Side-chain swaps in a nanobody against a bacterial DUF4142 protein

The target was a DUF4142 domain-containing protein from bacteria.

Target sequence: MELGTFIFENSEMNLGEASEAYSRYPQVRTDFDKKLLEYEGAVAALSRMNPVSIAVEQEERVDRLAEETEQLHQECKILKAVLSSKAKGMIEENTGLEKDLSCHTAFIKEDDVEFCLSLHSEAVQLLDNDEIMGAIEKACQARESFTGLLFQAKKMWIEKHLQKADEMNKESI

Starting nanobody, numbered sequentially along the chain: EVQLVESGGGLVQTGDSLRLSCAASGSRRRIREYAWFRQAPGKQRELVARVIHFGYEYYADFAKVRFTISRDTAKQTVYLQMSSLRPEDTAVYYCAVANRRGDYWGQGTQVTVSS

A model of the two together, with the target as the first chain:
Amino acid sequence: MELGTFIFENSEMNLGEASEAYSRYPQVRTDFDKKLLEYEGAVAALSRMNPVSIAVEQEERVDRLAEETEQLHQECKILKAVLSSKAKGMIEENTGLEKDLSCHTAFIKEDDVEFCLSLHSEAVQLLDNDEIMGAIEKACQARESFTGLLFQAKKMWIEKHLQKADEMNKESI
Amino acid sequence: EVQLVESGGGLVQTGDSLRLSCAASGSRRRIREYAWFRQAPGKQRELVARVIHFGYEYYADFAKVRFTISRDTAKQTVYLQMSSLRPEDTAVYYCAVANRRGDYWGQGTQVTVSS
Repeated sequence: MELGTFIFENSEMNLGEASEAYSRYPQVRTDFDKKLLEYEGAVAALSRMNPVSIAVEQEERVDRLAEETEQLHQECKILKAVLSSKAKGMIEENTGLEKDLSCHTAFIKEDDVEFCLSLHSEAVQLLDNDEIMGAIEKACQARESFTGLLFQAKKMWIEKHLQKADEMNKESI
Repeated sequence: EVQLVESGGGLVQTGDSLRLSCAASGSRRRIREYAWFRQAPGKQRELVARVIHFGYEYYADFAKVRFTISRDTAKQTVYLQMSSLRPEDTAVYYCAVANRRGDYWGQGTQVTVSS
């Protein structure tokens, strides 16, 4: 039995060029946060020392920590930029799916449309709040909901028109 | 010794934007951090935003969406771009910088947001 159809297993596999960034970003972010704390602690310790007695080793440690922290910061920025671009693209795709759905409302329950819209709105809010990972996850859920509902609506539309065409052919004979 | 000159404050209406500037002079050492703080009447001074010399930016929760800190390292100047201003943003805004020798503070610039 597969897990649910809205689980991120599909979204991770469907992240394409962003898949590596998605998998790496949490750890790189954690590493950056830890190194930043270490750097700030070293700076605070240095500022409390008598300037005459400040050892070269302590200044070199602060400079080394700054370099290490900067490297992690740059890696975080690169990964976040990839993820932010992906989140925006997914939201744009979902906006297109929303427009497609509006053309098929005759075969769609209003509650199901409202559910899709709530997921989409939540993804937008997460991105606006700089919650990039959550935004991607929610945008994936929204896409699956939109595409599923659209597939059902188009199937029902086709079935109804085949039925009508068949009725017209019978009347012609 | 580091001297700080703040500018850009004033009276604005709800929804307006303001850009605060702070020029630092006299630092013989690299400025390690620039920051903006604010103090509303009857409240404690609170951090608004800070930026470390390698570009890491930190924002208080209330500022995260609406405010942007930036700097021009060649001019030793830090900026605070404030947008969608609200009456609760009314405060004296202080520039602060830190170098190896310690922390230095500006005199403050008043920002007043009317409804």

None of these binders was made or tested, and all structures and binding effects are computed predictions.

The first mutant was H53N+Y56P, in the binder's CDR2. H53 had grazed target Y39 and A66, while Y56 had packed against target F32, L36 and H73. The mutant was likely a poorer binder than the current lead, here the starting nanobody. It had no reliable modelled pose. Proline removes the aromatic ring and constrains the backbone, either of which could have hurt, but its effect could not be separated from that of H53N.

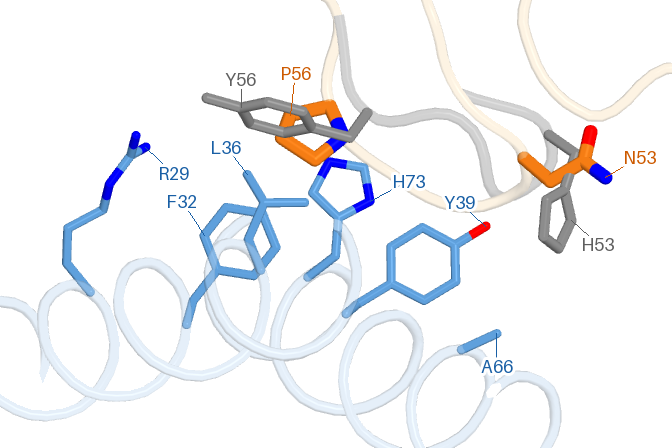
H53N+Y56P overlaid on the lead's pose near target F32, L36, Y39, A66 and H73, with old side chains gray, new ones orange and target residues blue. Each close-up shows one of several predicted models, with close polar atoms joined by dashes; a bond that most other predictions lack is treated as absent in the text.

R32F changed a CDR1 arginine that lightly touched target Y39, V43, L46 and V62. With this swap, recognition of the target was predicted to deteriorate. The mutant could not be placed on the target with confidence. Although the neighbors were largely hydrophobic, a rigid, bulky ring may have fitted poorly among them.

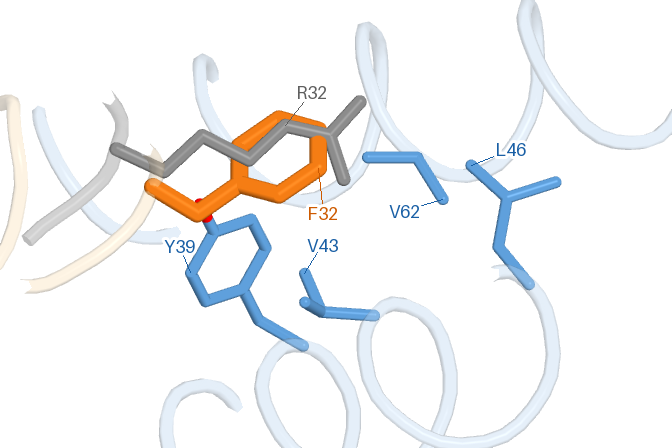
R32F beside target Y39, V43, L46 and V62.

G55E put an acidic side chain in CDR2, where glycine had just reached target H73. The swap was predicted to destabilize the complex, and no dependable pose emerged. Glycine allows backbone angles that other residues disfavor, so the loop may have needed it to turn.

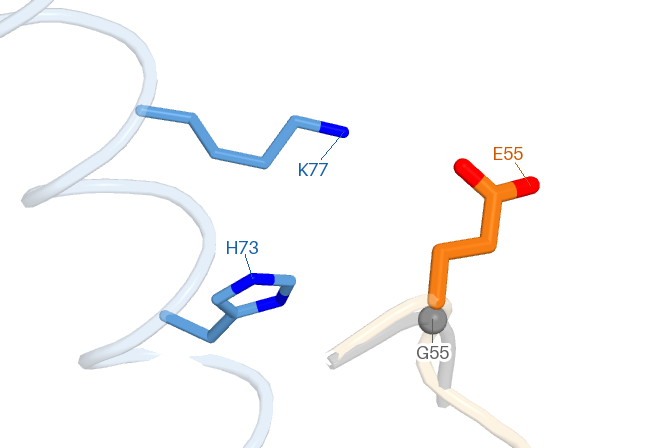
G55E overlaid on the lead's pose near target H73 and K77.

R50N+F54N placed two asparagines in CDR2. R50 had formed a salt bridge with target E40, and F54 had packed against target Y39, T69 and E70. As far as predicted binding went, the pair was detrimental, and the binding geometry was left uncertain. Short, neutral asparagine supplies neither a positive charge nor a broad nonpolar face, so either swap could have been responsible.

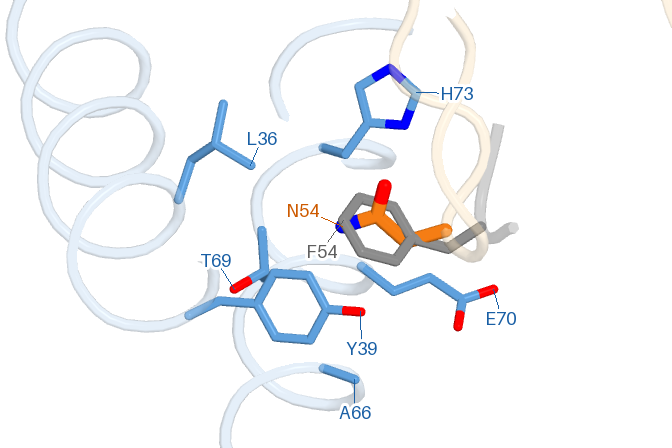
F54N from R50N+F54N, overlaid on the lead's pose near target L36, Y39, T69, E70 and H73.

R30N+F54G altered CDR1 R30, in marginal contact with target D63, and removed the F54 ring from target Y39, T69 and E70. The outcome was a predicted loss of binding, with no convincing pose. F54 had made the more substantial contacts, which made it the likelier cause, although R30N may have contributed.

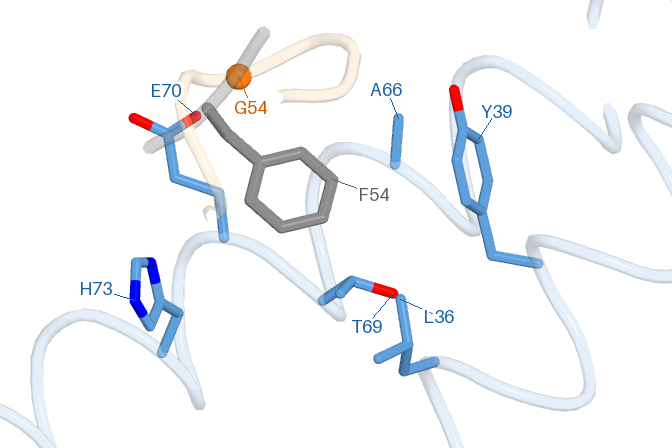
F54G from R30N+F54G, near target L36, Y39, T69, E70 and H73.

F54N+R100N replaced the same ring together with a CDR3 arginine that had formed a salt bridge with target E59. This mutant was expected to bind less well than the current lead. Its position on the target was unresolved. Since F54N had also appeared in an earlier unfavorable pair, the result said little about R100 itself.

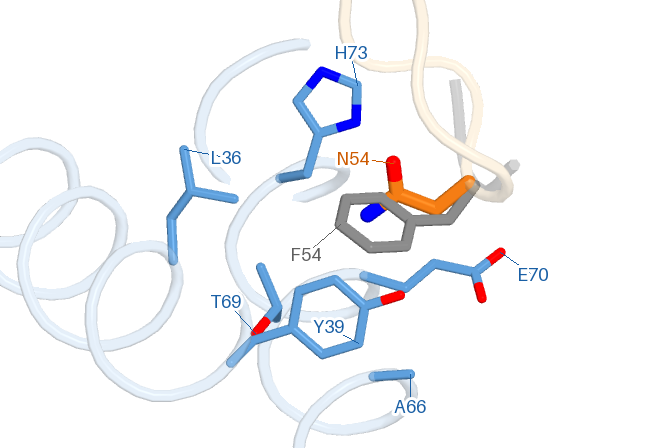
F54N from F54N+R100N, overlaid on the lead's pose near target L36, Y39, T69, E70 and H73.

R32S+H53F revisited two lightly engaged binder positions. R32 had brushed target Y39, V43, L46 and V62, and H53 had brushed target Y39 and A66. With both swaps, recognition was predicted to improve greatly, and the mutant became the current lead. S32 hydrogen-bonded to target Y39, while F53 packed against Y39 and A66.

The pose also shifted. Binder F54 left target Y39 and gained target F32, and binder R29 formed a salt bridge with target E59. Less favorably, binder E33 came close to the like-charged target E40. A small polar residue and a nonpolar ring plausibly let the loops settle better around target Y39, but neither swap could be credited alone.

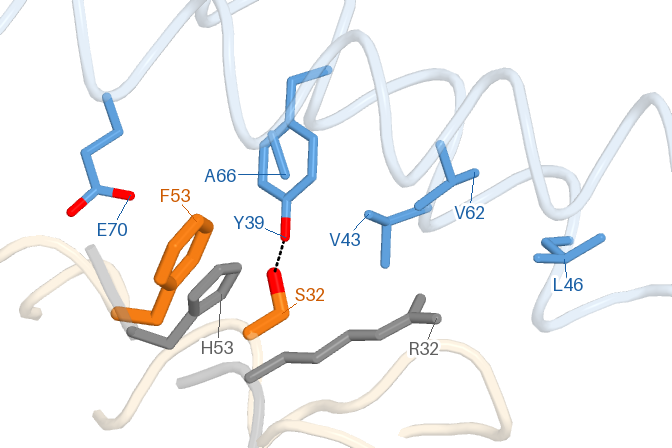
R32S+H53F among target Y39, V43, L46, V62, A66 and E70.

I52F enlarged a CDR2 residue that, in the new pose, only skimmed target L36, Y39 and E40. It was predicted to stabilize the complex and was carried into the current lead. F52 packed against target L36 and E40, although binder R101 lost a salt bridge with target E59. The ring probably filled space that isoleucine had left open, lying against the leucine and the nonpolar stem of the glutamate.

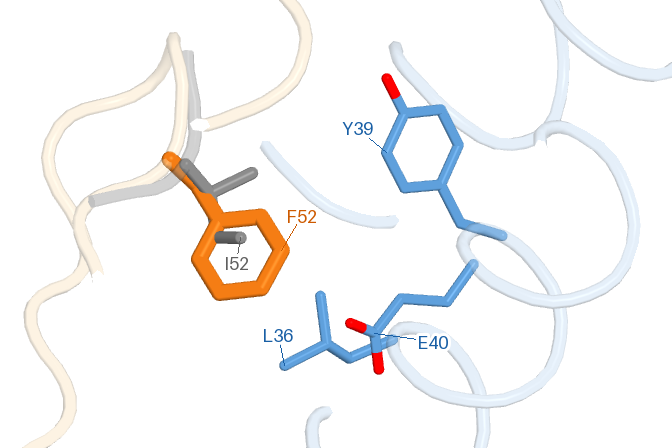
I52F beside target L36, Y39 and E40.

F52L+F54S exchanged two CDR2 rings for smaller side chains. F52 had rested on target L36 and E40, and F54 on target F32, T69, E70 and H73. For predicted binding, the pair was strongly detrimental, and no trustworthy pose was found. Removing both rings probably stripped away much of the loop's packing surface, though their separate shares were unknown.

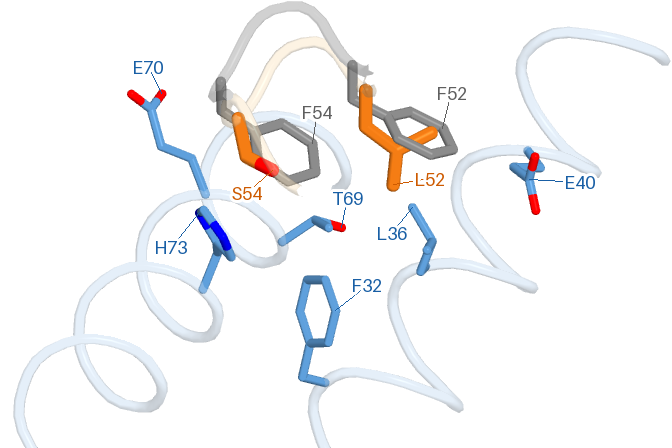
F52L+F54S overlaid on the lead's pose near target F32, L36, E40, T69, E70 and H73.

R29S+R101G removed two binder arginines. R29, in CDR1, had made a salt bridge with target E59, while R101, in CDR3, had loosely touched target S47, P51 and I54. The predicted result was a loss of binding. S29 had no steady contact, G101 only grazed target S47, and binder R100 stopped packing against target V62. Less positive charge near an acidic patch was one plausible cause, and a floppier CDR3 was another.

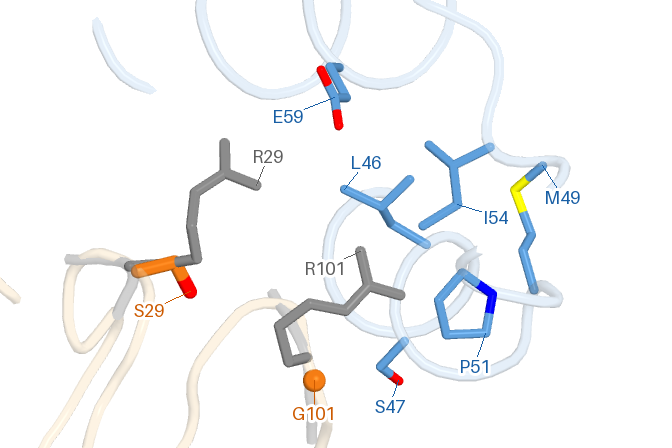
R29S+R101G near target L46, S47, P51, I54 and E59.

D103L changed a CDR3 aspartate that had no lasting contact with the target. It likely made a poorer binder than the current lead. Leucine made no steady contact either, so the interface contacts did not explain the result.

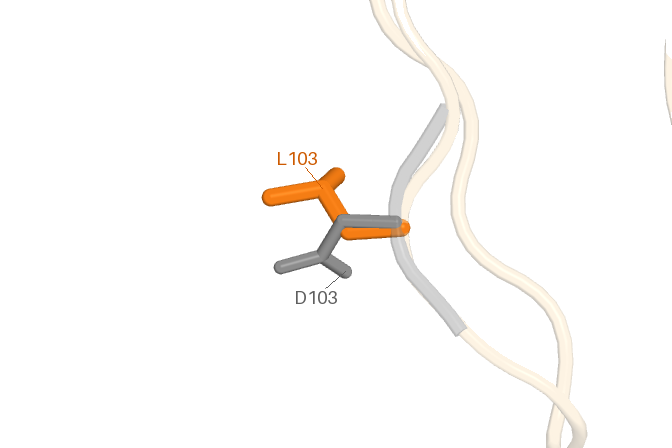
D103L, with no target residue close enough to be drawn.

Y58T+R100T introduced threonines in CDR2 and CDR3. Y58 had no steady target contact. R100 had packed against target L46 and V62, formed salt bridges with E59 and D63, and made a backbone-to-backbone hydrogen bond with S47. With these swaps, recognition was expected to improve, and the mutant became the current lead.

T58 remained out of steady contact. T100 kept the backbone bond and packed against target V43 and L46. Meanwhile, binder S32 gained packing against target Y39 and V43, and binder R101 regained its salt bridge with target E59. Compact threonine may have allowed a closer fit while the neighboring arginine took over at E59, though a contribution from Y58T could not be excluded.

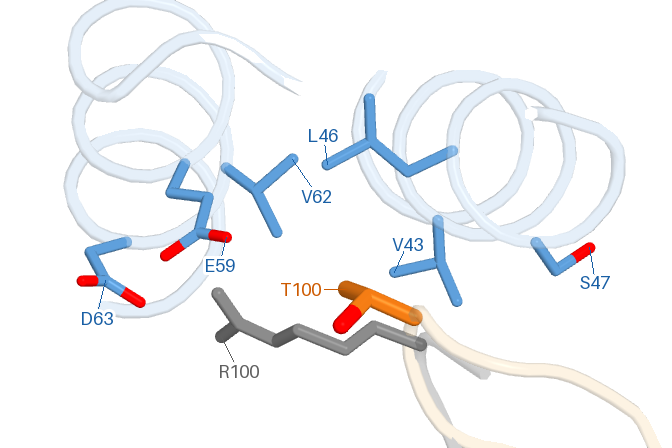
R100T from Y58T+R100T, among target V43, L46, S47, E59, V62 and D63.

S32G+Y56F removed a hydroxyl group from each of CDR1 and CDR2. S32 had hydrogen-bonded to target Y39 and packed against Y39 and V43. Y56 had hydrogen-bonded to the target's R29 and packed against its F32, L36 and H73. The pair was predicted to destabilize the complex severely. F56 kept the ring's packing but lost the hydrogen bond, G32 only brushed target Y39, and binder T100 lost its packing on target V43. At least one hydroxyl probably mattered, although glycine may also have loosened CDR1.

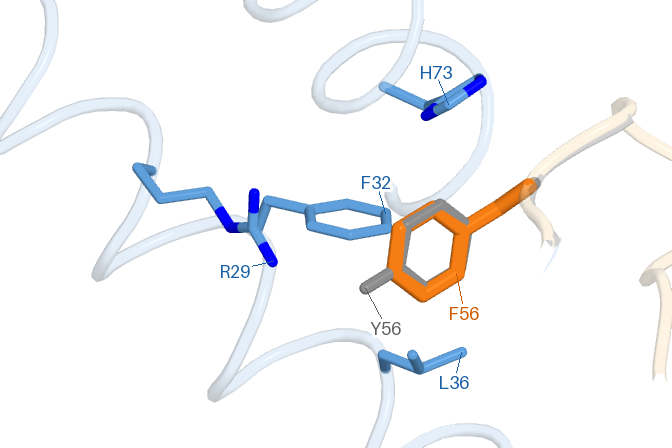
Y56F from S32G+Y56F, beside target R29, F32, L36 and H73.

F54T changed only the CDR2 ring that lay against target F32, T69, E70 and H73. In terms of predicted binding, it was highly detrimental. The pose shifted and T54 had no steady contact. Binder S32 also lost its hydrogen bond to target Y39, and binder R101 its packing on target P51. The ring therefore seemed to anchor the orientation of the whole nanobody.

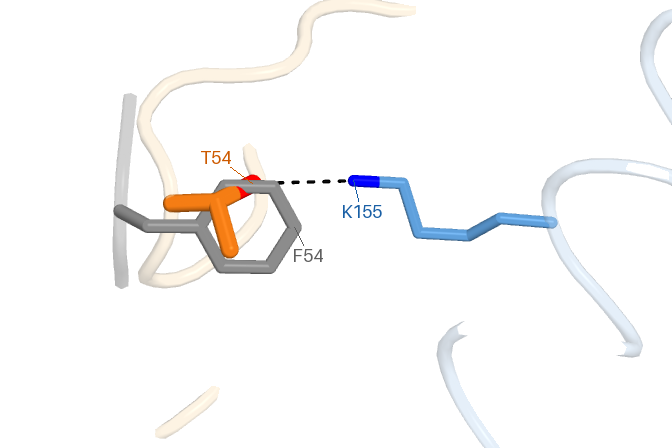
F54T, with the lead overlaid on the mutant's pose and target K155 drawn.

F54L put a nonpolar, aliphatic side chain in place of the same ring, facing target F32, T69, E70 and H73. The outcome was a large predicted loss of binding, and no pose could be assigned with confidence. Hydrophobicity alone was apparently insufficient. Consistent with the asparagine, glycine, serine and threonine mutants, the site seemed to need the size and flat shape of a ring.

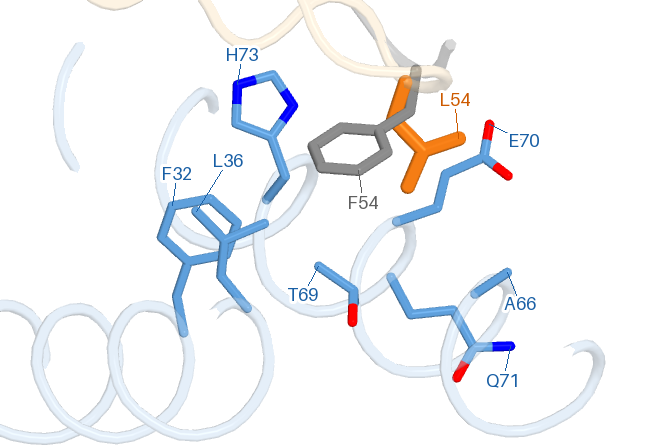
F54L overlaid on the lead's pose near target F32, L36, T69, E70 and H73.

R50Y replaced the CDR2 arginine that formed a salt bridge with target E40. The mutant was likely a weaker binder than the current lead, according to the prediction. Y50 made only glancing contact with E40, although binder F52 gained packing against target Y39. That packing apparently did not make up for the lost charge pair, a reading that also fitted R50N+F54N.

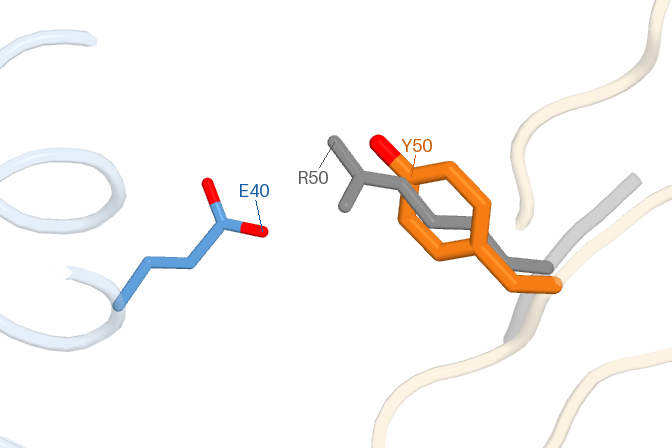
R50Y beside target E40.

The best design overall carried R32S+I52F+H53F+Y58T+R100T. It had a confidently modelled interface and was predicted to bind far better than the starting nanobody.

Final sequence: EVQLVESGGGLVQTGDSLRLSCAASGSRRRISEYAWFRQAPGKQRELVARVFFFGYETYADFAKVRFTISRDTAKQTVYLQMSSLRPEDTAVYYCAVANTRGDYWGQGTQVTVSS

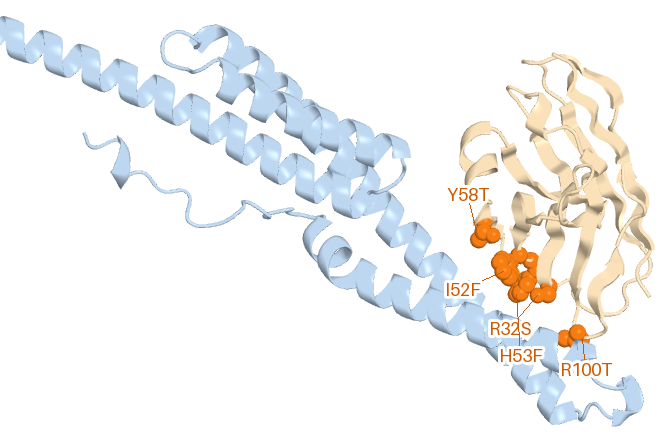
The final complex, with the target pale blue, the binder pale orange and side chains that differ from the start shown as orange spheres.

On this mostly helical target surface, the predictions favored an aromatic CDR2. Binder F54, against target F32, T69, E70 and H73, was the best-supported anchor. Beside it, F52 covered target L36 and E40, F53 covered target Y39 and A66, and Y56 combined ring packing with a hydrogen bond to the target's R29. Small hydroxyl-bearing residues were favored at binder positions 32 and 100, near target Y39, V43 and L46, although the evidence for these and for F53 and Y56 came from paired swaps. Arginines suited the acidic residues, with binder R50 meeting target E40, binder R29 and R101 meeting target E59, and binder R30 meeting target D63.

The predictions argued against shrinking the CDR2 rings, putting a bulky ring at binder position 32, removing the S32 and Y56 hydroxyls together, or giving up the charge of R50. They also favored keeping binder G55 and D103, despite their having little or no target contact. Finally, they did not reward every salt bridge, since the lead improved through swaps that gave up a charge pair while gaining closer packing.